Scientist: This site on a bacterial RNA-binding S4 domain-containing protein sets a greasy patch beside positive charges and exposed backbone, so a binder has to meet nonpolar and polar chemistry side by side.

The target sequence is: MIELQQFLKIVLNVSGGEAKHIIQEGLVYVNGVVETHRSRKLALEDEVEVNLEEVAGQKYRVSDFIEAQ

The starting nanobody is: EVQLVESGGGLVQPGRSLTLSCAASGFSLSDSILGWYRQAPGKQRELVAAIDDDYRIIADSVKGRFTISRDNAKNSIYLQMNSLRPEDTALYYCARGDDDDDDTGWVWGQGTQVTVSS

How do they fit together, numbering each chain sequentially?

Colleague: The structures and the changes in binding are all computed predictions, unconfirmed by measurement. Binder I33, L47, I57 and W106 gather around target I10. The binder's CDR2 loop runs along the target's C-terminal stretch, while its aspartate-rich CDR3 faces target K9, K20 and R38.

Scientist: Does D to W at position 98 make this binder stickier to the target?

Colleague: No, it is predicted to be far less sticky. In CDR3, D98 rests against target S15, hydrogen-bonds to the backbone of target G16, and uses its own backbone to bond with target K9. The mutant has no reliable placement, perhaps because a bulky indole cannot stand in for a small carboxylate here.

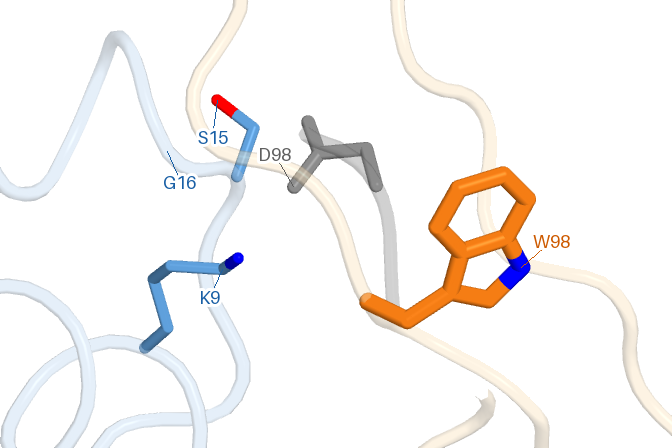
D to W at binder position 98, with the old side chain gray, the new one orange, and target K9, S15 and G16 blue. These views use one predicted model apiece and draw its polar contacts as dashes; the text goes by what most predictions agree on, which may be fewer bonds.

Scientist: Give me a call on I to Y at position 33: keep, cut, or indifferent?

Colleague: Cut; predicted binding worsens sharply. This CDR1 isoleucine lies against target I10, and with tyrosine no convincing complex emerges. The larger, hydroxyl-tipped ring probably fits that aliphatic contact poorly.

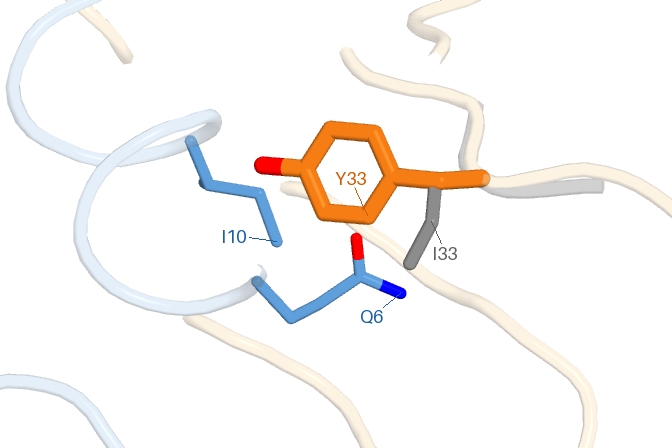
I to Y at position 33, overlaid on the parent's pose, with target Q6 and I10.

Scientist: Is binding lower or higher after D to E at position 98?

Colleague: Lower, by prediction. Glutamate retains the backbone hydrogen bond to target K9 but loses the contacts with target S15 and G16. The charge is unchanged, which suggests that aspartate's short reach matters.

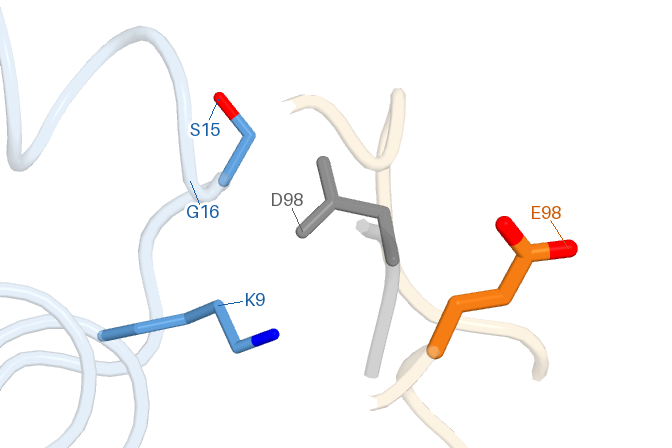
D to E at position 98, with target K9, S15 and G16.

Scientist: What is your verdict on I to A at position 51: a help, a hindrance, or neither?

Colleague: A predicted hindrance. I51 in CDR2 only grazes target Q69, yet the mutant's placement becomes uncertain. The contacts don't explain that, though the isoleucine may support the binder's own fold.

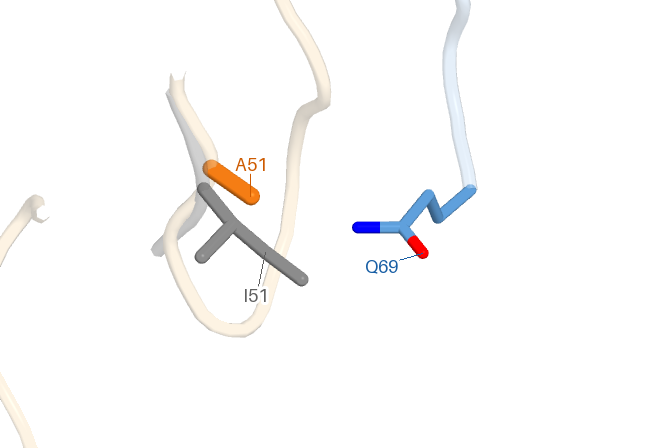
I to A at position 51, with target Q69.

Scientist: How would you describe the impact of W to I at position 106?

Colleague: Strongly negative for predicted binding. W106 in CDR3 lies across target K9 and I10 and hydrogen-bonds to the backbone of target V14. Isoleucine yields no dependable binding mode. It lacks the broad ring and its NH donor, so being hydrophobic seems insufficient.

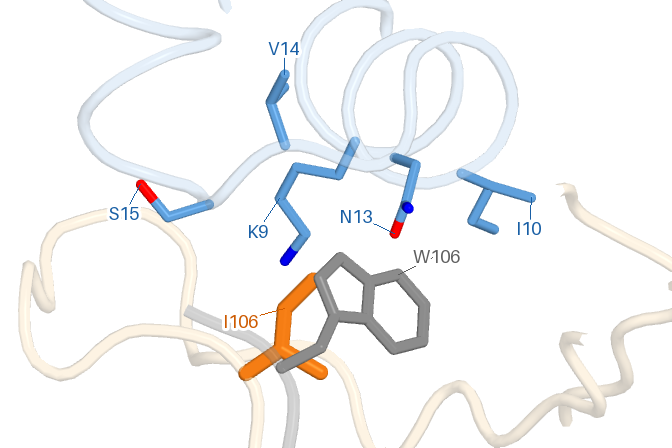
W to I at position 106, with target K9, I10, N13, V14 and S15.

Scientist: Does W to D at position 106 make the binder stickier?

Colleague: No, it is modelled as far less sticky, again with no clear placement. Aspartate could in principle pair with target K9, but that apparently cannot replace tryptophan's packing and donated hydrogen bond.

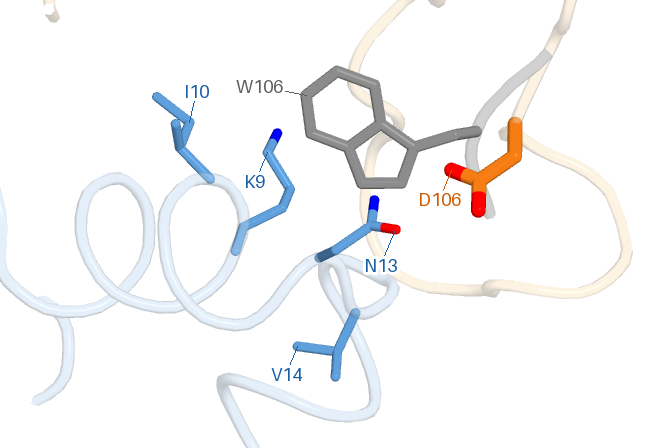
W to D at position 106, overlaid on the parent's pose, with target K9, I10, N13 and V14.

Scientist: Your call on Y to L at position 55: keep, cut, or indifferent?

Colleague: Indifferent; computed binding is about flat, so the parent stays. Y55 in CDR2 touches target I2, and its backbone bonds to target Q69. Leucine keeps the I2 contact, drops that bond and reaches target I66, which binder I57 stops touching. It looks like an even trade.

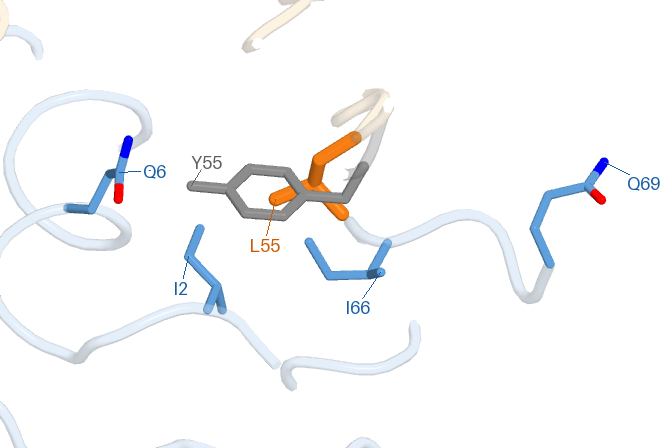
Y to L at position 55, with target I2, Q6, I66 and Q69.

Scientist: Is binding lower or higher after D to P at position 102?

Colleague: It is expected to be lower. D102 in CDR3 shares a backbone-to-backbone hydrogen bond with target G17, while the mutant cannot be placed with confidence. Proline has no amide hydrogen and restricts the loop's shape, and either could disturb that pairing.

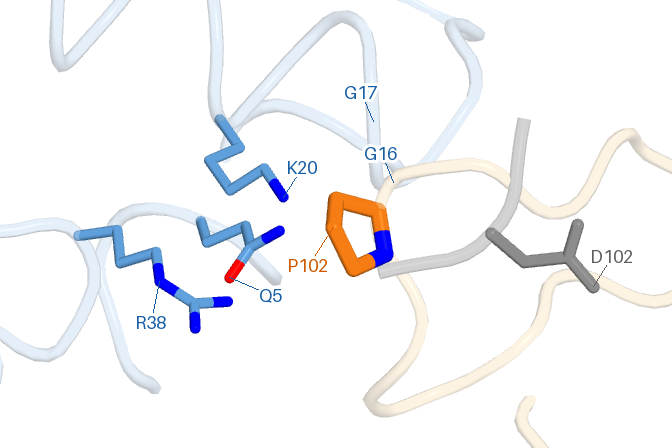
D to P at position 102, overlaid on the parent's pose, with target Q5, G16, G17, K20 and R38.

Scientist: And I to N at position 33: a help, a hindrance, or neither?

Colleague: A major hindrance to predicted binding, leaving no well-defined complex. Asparagine is close to isoleucine in size but offers a polar amide to target I10. Taken with the tyrosine step, this suggests the position needs something both compact and nonpolar.

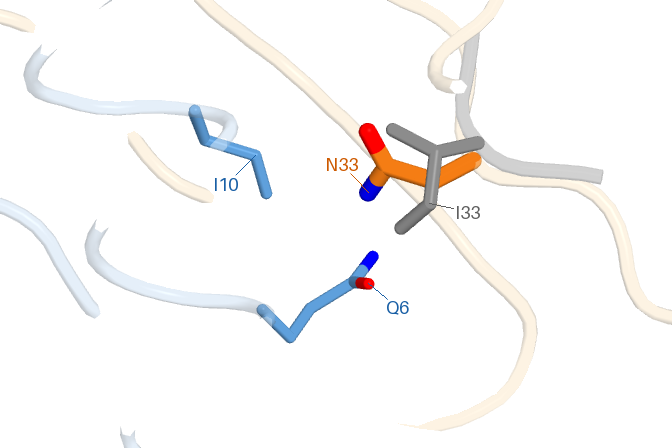
I to N at position 33, with target Q6 and I10.

Scientist: What is the impact of D to Q at position 103?

Colleague: Negligible, the predictions say. D103 in CDR3 only brushes target S15, G17 and E18, and glutamine still brushes S15 and G17. Removing a negative charge near target E18 brings no evident gain.

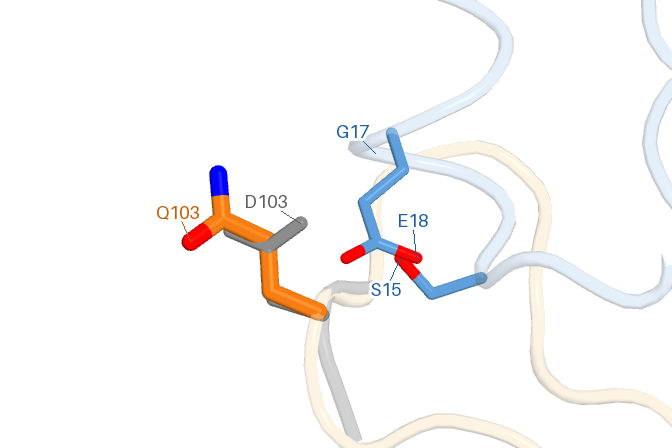
D to Q at position 103, with target S15, G17 and E18.

Scientist: Does Y to K at position 55 make the binder stickier?

Colleague: No, less sticky in the model. Lysine still touches target I2 but loses the backbone bond to target Q69. Leucine loses that bond without a net cost, so the likelier trouble is putting a charge beside a greasy surface while gaining no packing.

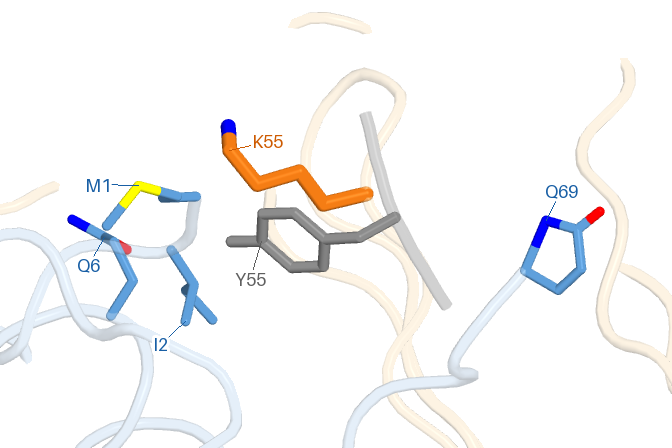
Y to K at position 55, with target M1, I2, Q6 and Q69.

Scientist: Keep, cut, or indifferent on D to Y at position 53?

Colleague: Indifferent; predicted binding hardly moves. D53 in CDR2 skims target Q69, and tyrosine finds no lasting partner. Binder Y55 gains packing against target M1 and a hydrogen bond to its backbone, without a net benefit. The parent is still the starting design.

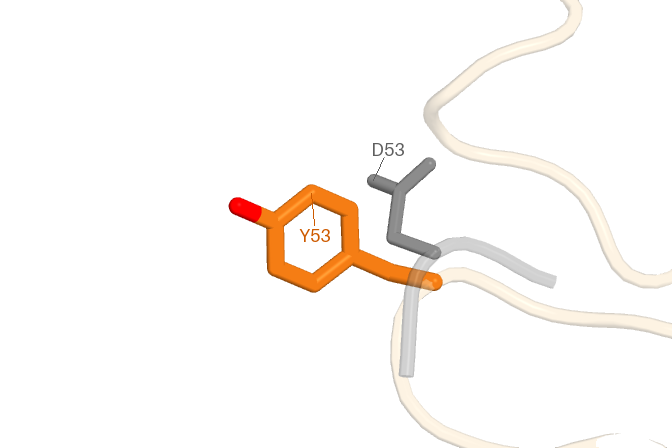
D to Y at position 53, with no target residue near enough to draw.

Scientist: Is binding lower or higher after D to V at position 103?

Colleague: Higher, by prediction, and this becomes the parent. Valine itself only grazes target S15 and G17. The gains appear elsewhere: binder A50 meets target I10, binder D100 hydrogen-bonds to target Q6, and binder W106 reaches target N13. Glutamine also removes the charge without helping, so I infer that valine's branched shape may favor a loop conformation that seats the binder better.

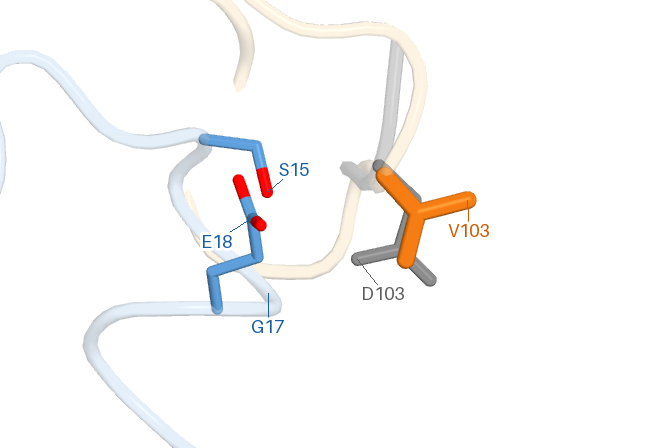
D to V at position 103, with target S15, G17 and E18.

Scientist: Your verdict on D to I at position 52: a help, a hindrance, or neither?

Colleague: A hindrance, as computed. In this parent, D52 of CDR2 has no stable target contact. Isoleucine reaches target Q6 and I10, while binder D99 bonds to target Q6, and binder D102 bonds to target Q5 and forms a salt bridge with target K20. However, binder I33, A50 and D60 lose their packing against target Q6, I10 and D64, respectively. The newcomer may displace neighbors that fit better.

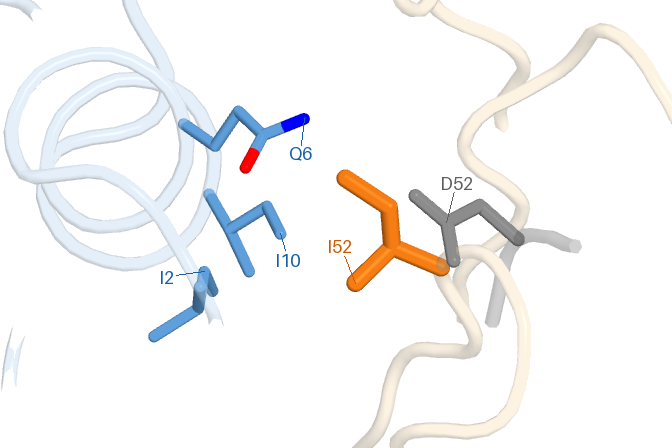
D to I at position 52, with target I2, Q6 and I10.

Scientist: How would you describe the impact of Y to I at position 55?

Colleague: Positive for predicted binding, so it joins V103 in the parent. Where tyrosine touches target I2, isoleucine covers both M1 and I2. Binder R56 gains a hydrogen bond to target Q69, although binder D60 stops packing against target D64. Isoleucine's shape may suit the target's greasy N-terminus. The flat leucine step uses a different parent, though, so the two are not strictly comparable.

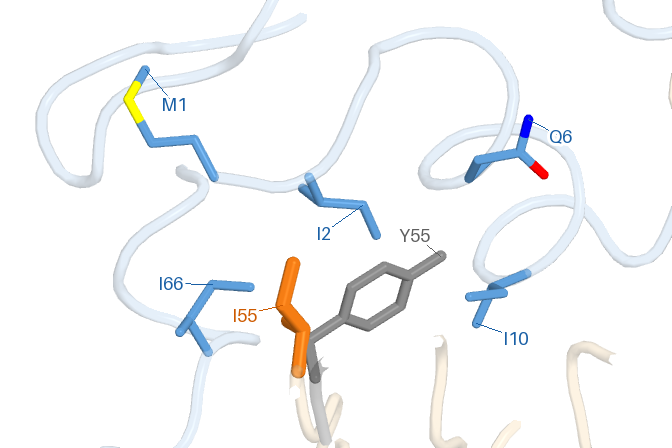
Y to I at position 55, with target M1, I2, Q6, I10 and I66.

Scientist: Does D to P at position 100 make the binder stickier?

Colleague: No, it is expected to be far less sticky. D100 in CDR3 forms a salt bridge with target K9, hydrogen-bonds to target Q6 and leans on target Q5, while its backbone bonds to target Q5 and G17. With proline there is no trustworthy placement. Losing the carboxylate and constraining the backbone could both contribute.

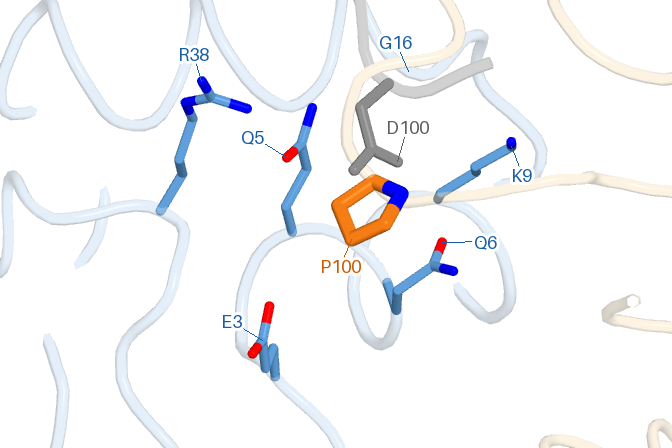
D to P at position 100, with target E3, Q5, Q6, K9, G16 and R38.

Scientist: Give me a call on D to I at position 52, now with I55 in the parent: keep, cut, or indifferent?

Colleague: Cut; modelled binding worsens again. D52 lightly brushes target I2 and Q6. Isoleucine presses against that Q6, and binder D99 gains a hydrogen bond to it. But binder I33 loses target Q6, and binder I57 loses target I2 and I66. In both parents, the added contact seems to come at the neighbors' expense.

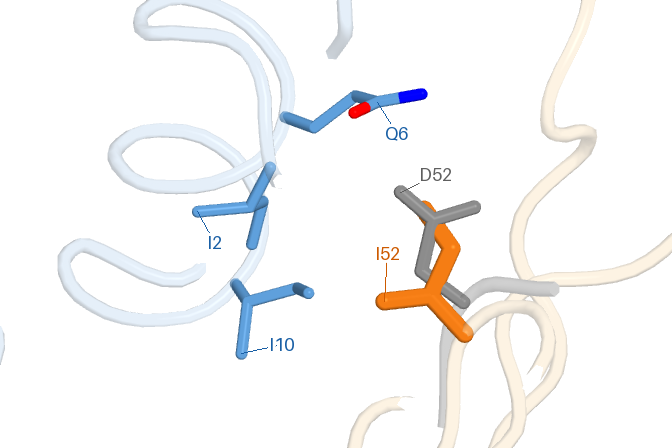
D to I at position 52 in the I55 parent, with target I2, Q6 and I10.

Scientist: Which design comes out best overall?

Colleague: The one carrying D to V at position 103 and Y to I at position 55. It is predicted to bind far better than the start, with moderate confidence in the modelled interface.

Its sequence is: EVQLVESGGGLVQPGRSLTLSCAASGFSLSDSILGWYRQAPGKQRELVAAIDDDIRIIADSVKGRFTISRDNAKNSIYLQMNSLRPEDTALYYCARGDDDDDVTGWVWGQGTQVTVSS

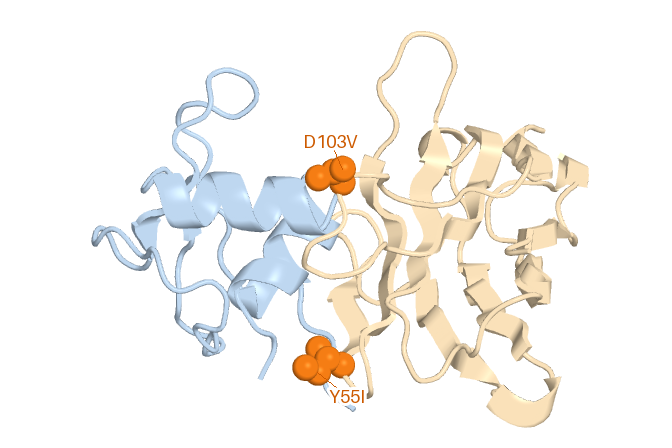
The final complex, with the target pale blue, the binder pale orange, and the changed side chains I55 and V103 as orange spheres.

Scientist: So what does this target want from a binder?

Colleague: The predictions favor nonpolar cover for target I10, with a compact isoleucine at binder position 33 and a tryptophan at 106 that both packs and hydrogen-bonds. Binder Y37, L47, A50 and I57 also meet that residue, and binder R56 and I58 pair with the backbone of target E67 and F65, though no step probes them.

On the polar side, they favor aspartate at binder positions 98 and 100, and a CDR3 backbone free to bond with target G17. Binder D101, also untested, forms salt bridges with target K20 and R38. At the edges, they favor isoleucine at 55 against target M1 and I2, and valine at 103, whose effect appears indirect.

They disfavor proline at binder positions 100 and 102, longer side chains at 98, polar or bulky ones at 33, smaller ones at 106, lysine at 55 and alanine at 51. They also disfavor isoleucine at 52, where new contacts come with the loss of existing packing.